Scientist: The target is a UspA domain-containing protein from Actinomycetota: MSKHPKQRIAVGIDGSENSHAAVKWAIEHARQSDTVILVHVWHPYVYGTELATAFTIDDTAATELLEAEFVRFVPLAKEHEVMLKRDLIEGDARDTLNIPNIDMLVIGARGHSGIAGILLGSVADYVTRHATVPVVVIPPDNRVTTK

The starting nanobody, numbered sequentially, is: QVQLVESGGGLVQAGGSLRLSCAVSGRISSNDDVGWFRQAPGKEREFVATIRWGGGRALYADSVKGRFTISRDTAKNMVFLQMNSLKIEDTALYYCAVIAYDEDDDDPSDSYKVYWGQGTQVTVSS

This is the structural model for those sequences.
């Protein structure tokens, strides 16, 4: 018999160090038998044209990013007895809100292109304003916080 | 039911090279991932490199990309890590691992088992 309701925690990833910190936080704060879902959102465009997109559309790079992130965290997840899953979603990065049946969303404050002096990237800003579940925003690792 | 034995660790000067080997006993499926993780004293175990057993796709941590090369020999059931341009920061206990996925699952990522070796020490001196 489970000692608590099992939760499904989604983590938005883009391969950045900040998203790695978000994944680590989610796994370490999940309870035994919770599920952490690594979510990568990708847009099927390449070289900025519809013709190039139609000619070269495939999800290979996005799939490889997601696979690398999954493999990276498998040992930590196993150590914490957390189920680790992965989900590749086509769309805008802000579509992380469209993940069904989750209890919590964890994201990095900044994405892959992080801009110095900006504490909250556009995806995190949008998600925190529109989410219908609790959102945890993980600050960049290059500073000490009071949190 | 997989057992793993690492070898090839040792002491090497910075800038040097080492080749790690991992002998795997037991069955490895073509969809399994096999590779290397490492743990420095006082640090968490971290990903180094993996290769898909059947397809040859290799994945690397950013910190080793361009310096380390993973390979496998499916006939001998072995995995290798060629480590070049070694840095002091590469000092760690290196573990061979197999991530075995459930073949009965529609999505193999929904369940998996991890098998570990006992590790081989790599020490890089200045």
């Amino acid at each position: 018999m489970s000692k608590h309701p099992k939760q499904r925690i989604a983590v938005g990833i883009d391969g950045s160090e900040n998203s790695h910190a978000a994944v680590k936080w989610a796994i370490e704060h999940a309870r035994q038998s919770d599920t952490v879902i690594l979510v990568h959102v990708w847009h099927p465009y390449v070289y900025g044209t519809e013709l190039a997109t139609a000619f070269t559309i495939d999800d290979t790079a996005a799939t490889e990013l997601l696979e690398a992130e999954f493999v990276r965290f498998v040992p930590l997840a196993k150590e914490h007895e957390v189920m680790l899953k992965r989900d590749l979603i086509e769309g805008d990065a802000r579509d992380t809100l469209n993940i069904p049946n989750i209890d919590m969303l964890v994201i990095g404050a900044r994405g892959h292109s992080g801009i110095a002096g900006i504490l909250l990237g556009s995806v995190a800003d949008y998600v925190t304003r529109h989410a219908t579940v609790p959102v945890v925003v993980i600050p960049p690792d290059n500073r000490v916080t009071t949190k | 039911q997989v057992q793993l034995v690492e070898s090839g660790g040792g002491l090497v000067q910075a800038g040097g090279s080492l080749r790690l080997s991992c002998a795997v006993s037991g069955r490895i499926s073509s969809n399994d991932d096999v590779g290397w993780f490492r743990q420095a004293p006082g640090k968490e175990r971290e990903f180094v490199a993996t290769i898909r057993w059947g397809g040859g796709r290799a994945l690397y941590a950013d910190s080793v990309k361009g310096r380390f090369t993973i390979s496998r020999d499916t006939a001998k059931n072995m995995v290798f890590l060629q480590m070049n341009s070694l840095k002091i920061e590469d000092t760690a206990l290196y573990y061979c691992a197999v991530i075995a996925y459930d073949e009965d699952d529609d999505d193999p990522s929904d369940s998996y088992k991890v098998y570990w070796g006992q590790g081989t020490q790599v020490t890089v001196s200045s």

How does it sit?

Colleague: Against a helical face. Framework Phe37 and Trp116 meet target Pro75, while Phe47 covers target Val71 and Arg72. CDR2 lies by target Glu67 and Val71, and CDR3 reaches target Phe70, Val74, Lys78 and Leu84. All structures and effects of substitutions here are computed, not measured.

Scientist: True or false: p.Tyr101Glu/p.Val114Trp changes binding very little.

Colleague: False; predicted binding deteriorates sharply. In CDR3, Tyr101 rests on target Phe70 and Val114 grazes target Val74, but the variant has no reliable pose. Swapping a ring for a charge beside Phe70 may be costly, though the added tryptophan could also contribute.

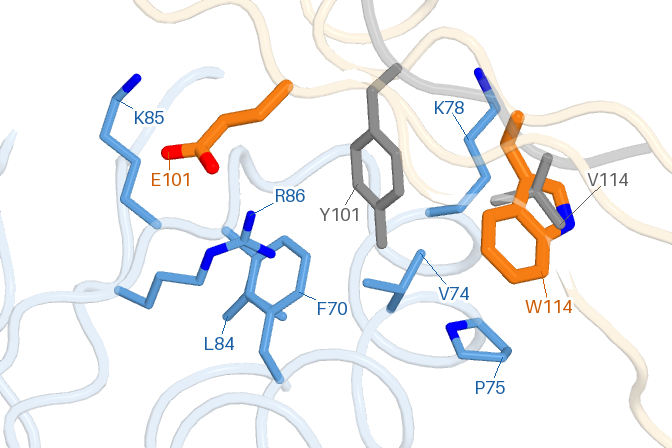
Binder p.Tyr101Glu/p.Val114Trp near target Phe70 and Val74, with old side chains gray, new ones orange and target residues blue. The close-ups each come from a single predicted structure, whose polar contacts are dashed; only those that persist from model to model count as bonds in the text.

Scientist: Suppose we introduce p.Leu59Gly/p.Tyr101Phe/p.Tyr112Phe. What happens?

Colleague: Predicted binding increases, making this the parent sequence. Gly59 in CDR2 gives up leucine's packing on target Glu67. Phe101 keeps target Phe70, and Phe112 keeps target Val74 and Lys78, including the backbone hydrogen bond. Rings without hydroxyls may suit this greasy patch, but the three effects are inseparable.

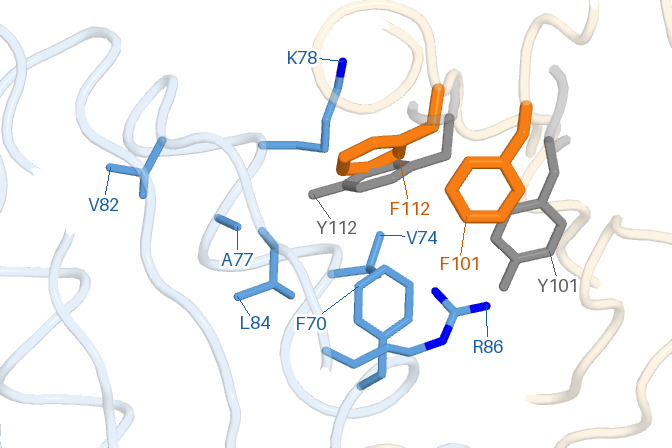
Binder p.Tyr101Phe/p.Tyr112Phe near target Phe70, Val74 and Lys78.

Scientist: Consider p.Thr50Ser/p.Phe101Trp. Does it raise, lower or preserve binding?

Colleague: It lowers predicted binding greatly, leaving no dependable pose. Serine lacks a methyl group that may help CDR2's Thr50 pack on target Val71, and tryptophan could crowd target Phe70.

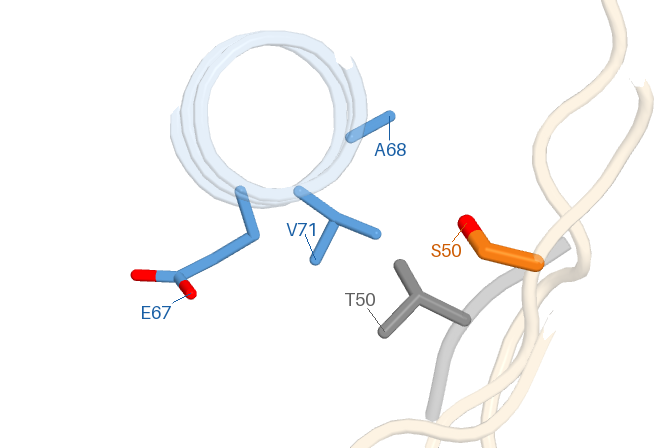
Binder p.Thr50Ser near target Glu67, Ala68 and Val71.

Scientist: Where does p.Asp33Pro/p.Thr50Ser land relative to the parent sequence?

Colleague: Far below in the predictions, again without a credible pose. Asp33 in CDR1 and Thr50 both touch target Val71. The recurring Ser50 is suspect, although proline could distort CDR1.

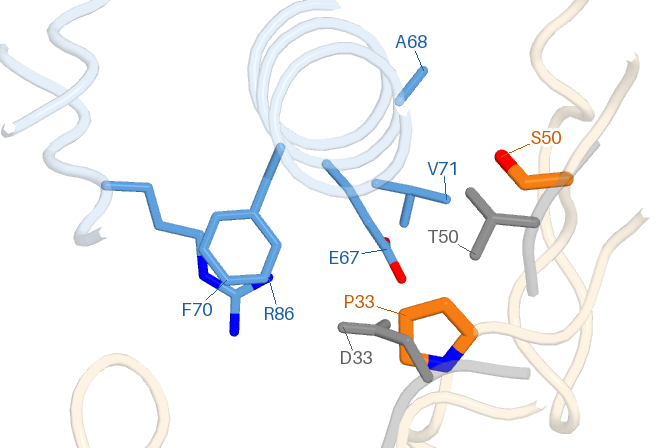
Binder p.Asp33Pro/p.Thr50Ser near target Glu67 and Val71.

Scientist: True or false: p.Arg52Tyr/p.Arg57Gly/p.Asp110Leu hardly alters binding.

Colleague: False; modelled binding deteriorates. CDR2 loses two salt bridges, from Arg52 to target Glu67 and from Arg57 to target Asp59. Leu110 in CDR3 extends its packing from target Met83 to Thr35 and Lys85, apparently without compensating.

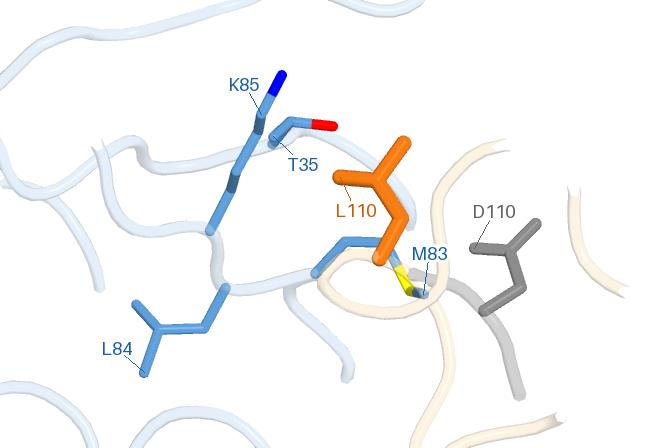
Binder p.Asp110Leu near target Thr35, Met83 and Lys85, with the old binder laid onto the new pose.

Scientist: What happens if we introduce p.Asp33His/p.Arg52Tyr?

Colleague: Predicted binding decreases. His33 replaces a like-charge encounter with target Glu67 with a hydrogen bond, but Tyr52 makes no lasting contact. Both Tyr52 variants fall back, suggesting that arginine's salt bridge matters.

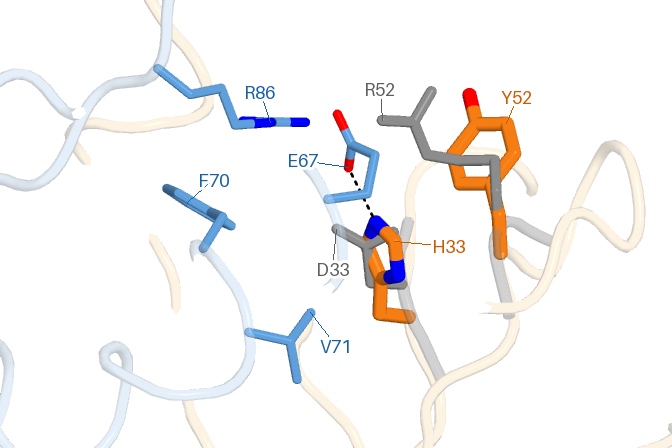
Binder p.Asp33His/p.Arg52Tyr near target Glu67, Val71 and Arg86.

Scientist: Consider p.Asp33Ser/p.Lys113Asn. Is binding raised, lowered or preserved?

Colleague: Raised, by prediction, and both substitutions carry forward. Ser33 only brushes target Val71 but removes the negative charge beside target Glu67. In CDR3, Asn113 hydrogen-bonds to target Lys78, where lysine had no steady partner. Relief of repulsion and the new bond could each help.

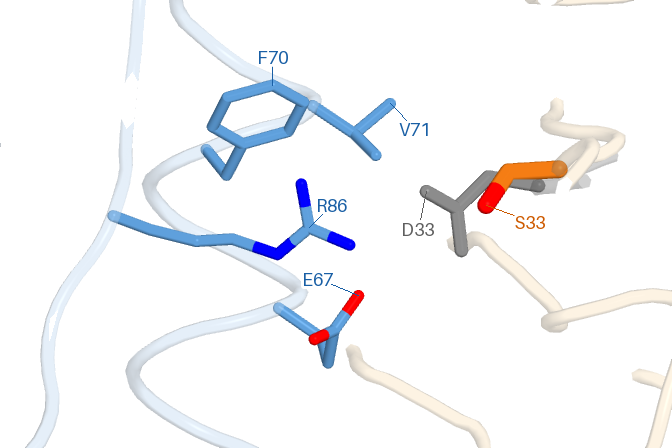
Binder p.Asp33Ser near target Glu67 and Val71.

Scientist: Where does p.Ser33Trp/p.Gly59Tyr land?

Colleague: On par in the predictions, so the parent sequence stays. Trp33 hydrogen-bonds to target Glu67 and Tyr59 to target Glu64, and both add packing. However, the pose shifts and both Phe37 and Phe47 leave target Val71, perhaps cancelling the gains.

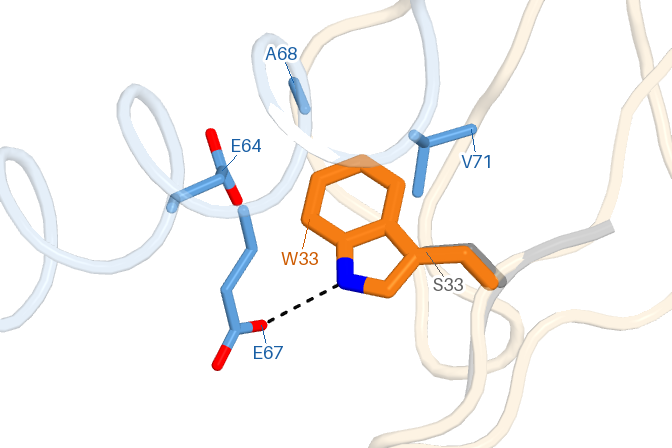
Binder p.Ser33Trp near target Glu64, Glu67, Ala68 and Val71, with the old binder laid onto the new pose.

Scientist: True or false: p.Gly59Arg/p.Asp107Asn makes little difference to binding.

Colleague: False; predicted binding drops steeply, with no trustworthy pose. Gly59 skims target Glu64 and Ala68, while Asp107 in CDR3 has no steady contact. Arginine may fit poorly despite the nearby acids, though that remains a guess.

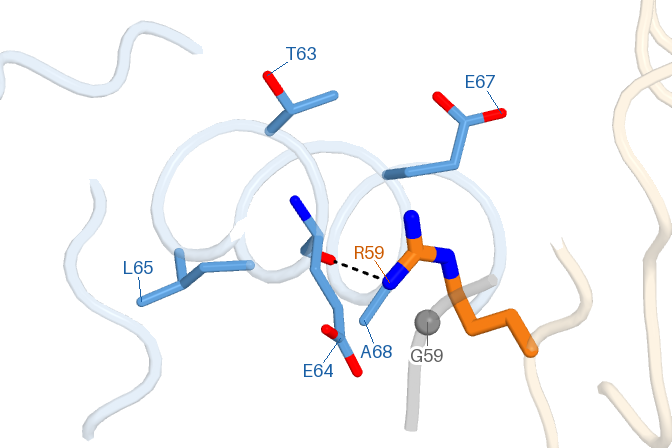
Binder p.Gly59Arg near target Glu64, Glu67 and Ala68.

Scientist: Say we introduce p.Gly59Leu/p.Asp110Glu. What happens to binding?

Colleague: It is predicted to decrease substantially. Leu59 packs against target Glu64, Glu67 and Ala68, and Glu110 reaches target Met83. But the binder shifts, breaking Arg52's salt bridge with target Glu67. A side chain at 59 may displace CDR2, a cost the Trp33/Tyr59 variant might offset through hydrogen bonds.

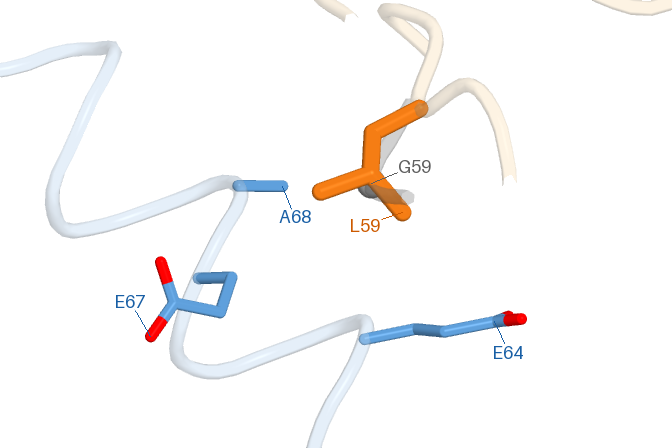
Binder p.Gly59Leu near target Glu64, Glu67 and Ala68.

Scientist: Consider p.Ala58Lys/p.Asp110Gln. Does binding rise, fall or hold?

Colleague: It holds in the predictions, and neither substitution is kept. Lys58 in CDR2 only grazes target Glu64 and Glu67, forming no salt bridge. Gln110 lightly touches target Met83 and Leu84. Neighbouring binder residues gain contacts on that strand, without evident benefit.

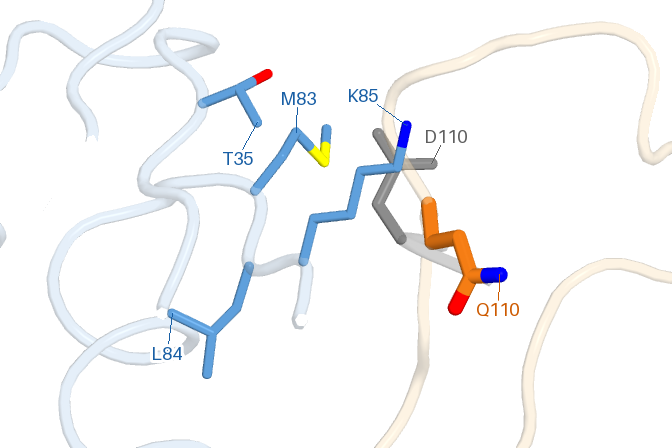
Binder p.Asp110Gln near target Met83, Leu84 and Lys85.

Scientist: Where does p.Ser33Gly/p.Phe112Tyr fall against the parent sequence?

Colleague: Far below, by prediction, with no convincing pose. Glycine may loosen CDR1, or the hydroxyl may sit badly by target Val74 and Leu84. Yet the starting design accommodates Tyr112, so the contacts don't settle it.

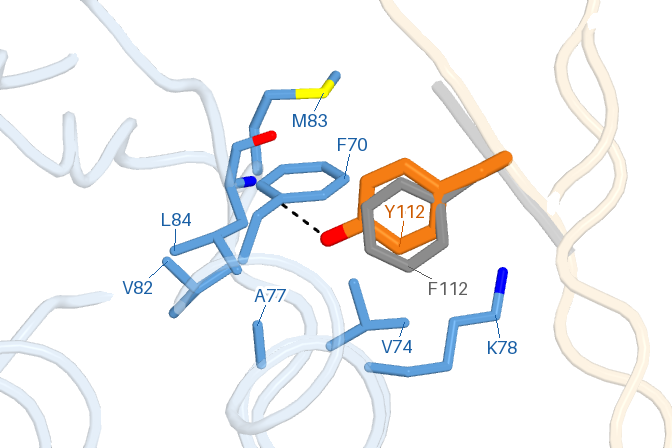
Binder p.Phe112Tyr near target Val74, Lys78 and Leu84.

Scientist: True or false: p.Arg57Tyr/p.Asp107Leu leaves binding much the same.

Colleague: False; predicted binding improves, giving a new parent sequence. Arg57 packs on target Thr63, whereas Tyr57 spreads across target Thr60, Thr63 and Glu64. Ala58 gains a backbone hydrogen bond to target Glu64 and Phe112 reaches target Phe70, though Asn113 loses its bond. Leu107 has no steady contact, so the broad ring seems the likelier cause.

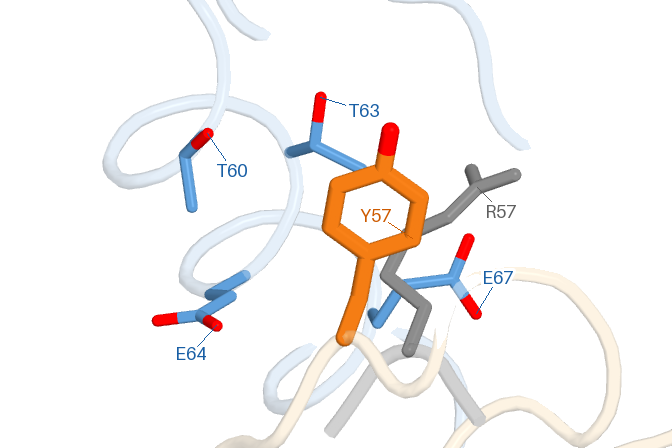
Binder p.Arg57Tyr near target Thr60, Thr63 and Glu64.

Scientist: And if we introduce p.Tyr57Arg/p.Pro108Gly/p.Asp110Glu?

Colleague: Modelled binding decreases. Arg57 forms a salt bridge with target Asp59 but covers less helix, and Ala58's hydrogen bond disappears. Glu110 lacks the salt bridge that Asp110 now makes with target Lys85. Gly108, like proline, barely reaches the target and may slacken CDR3. Each could contribute.

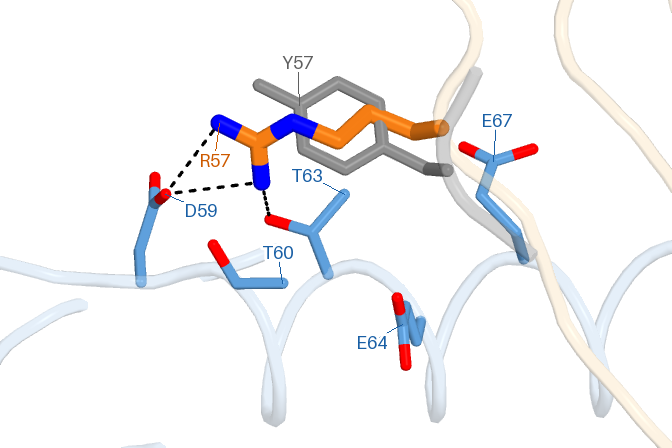
Binder p.Tyr57Arg near target Asp59, Thr60, Thr63 and Glu64.

Scientist: Consider p.Phe101Leu/p.Asp110Tyr/p.Val114Trp. Does it raise, lower or preserve binding?

Colleague: It lowers predicted binding. Leu101 still touches target Phe70 and Arg86, and Trp114 adds target Val74 and Pro75. Tyr110 abandons the salt bridge with target Lys85 for the patch around target Phe70, Val74 and Leu84, while Phe112 loses target Phe70. The two rings may compete for that surface.

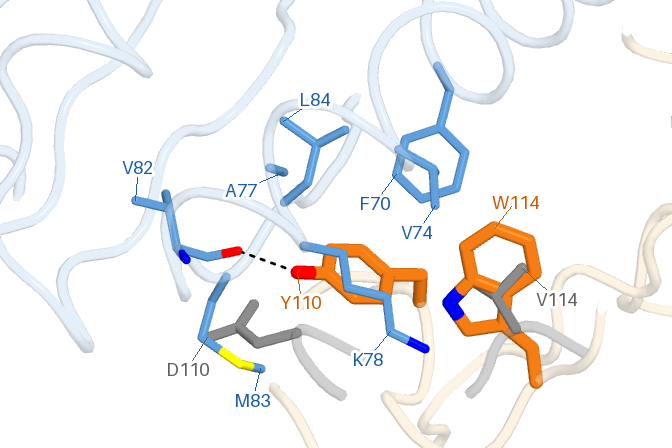
Binder p.Asp110Tyr/p.Val114Trp near target Phe70, Val74 and Leu84, with the old binder laid onto the new pose.

Scientist: Where does p.Gly56His/p.Tyr57Leu/p.Phe112Trp land?

Colleague: On par, as predicted, and the parent sequence stays. His56 in CDR2 brushes target Glu64, while Leu57 keeps target Thr63 and Glu64 but loses Thr60. Trp112 stays on the hydrophobic patch, exchanging the hydrogen bond to target Lys78 for one to the backbone of target Leu84. These look like balanced trades.

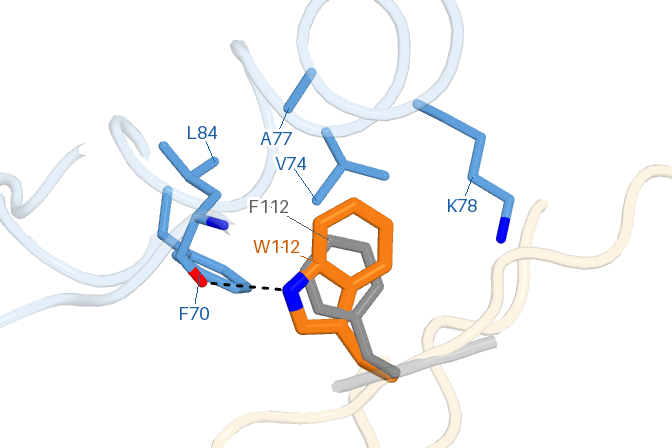
Binder p.Phe112Trp near target Phe70, Val74, Lys78 and Leu84.

Scientist: Which design comes out best overall?

Colleague: The one carrying p.Asp33Ser/p.Arg57Tyr/p.Leu59Gly/p.Tyr101Phe/p.Asp107Leu/p.Tyr112Phe/p.Lys113Asn. It is predicted to bind far better than the start, with a confidently modelled interface.

Its sequence is: QVQLVESGGGLVQAGGSLRLSCAVSGRISSNDSVGWFRQAPGKEREFVATIRWGGGYAGYADSVKGRFTISRDTAKNMVFLQMNSLKIEDTALYYCAVIAFDEDDDLPSDSFNVYWGQGTQVTVSS

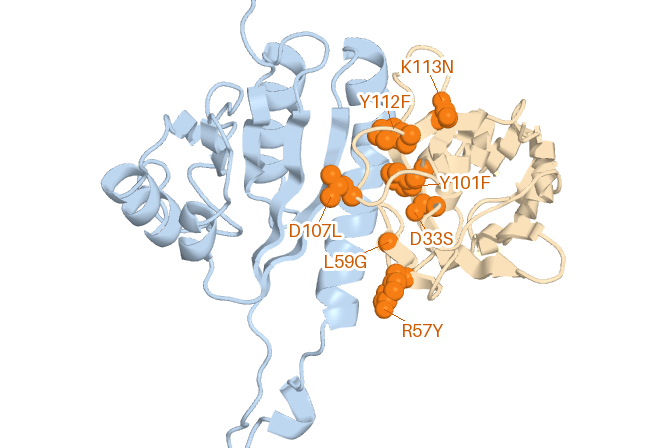
The final complex, with the target pale blue, the binder pale orange and side chains differing from the start as orange spheres.

Scientist: So what does this target want from a binder?

Colleague: The predictions favor hydrophobic cover over target Phe70, Val71, Val74, Pro75 and Leu84, supplied by binder Phe37, Phe47, Thr50, Ile99, Phe101, Phe112 and Trp116. Around that core, they favor Arg52 paired with target Glu67, Asp110 near target Lys85, and tyrosine or perhaps leucine at 57 against target Thr63 and Glu64. Glycine at 59 and neutral serine at 33 suit this pose.

They disfavor variants that lose Arg52, trim Thr50, put a charge at 101, or place leucine or arginine at 59. Since substitutions come in groups, each preference is an inference. Extra bulk does not appear to pay when it displaces existing contacts.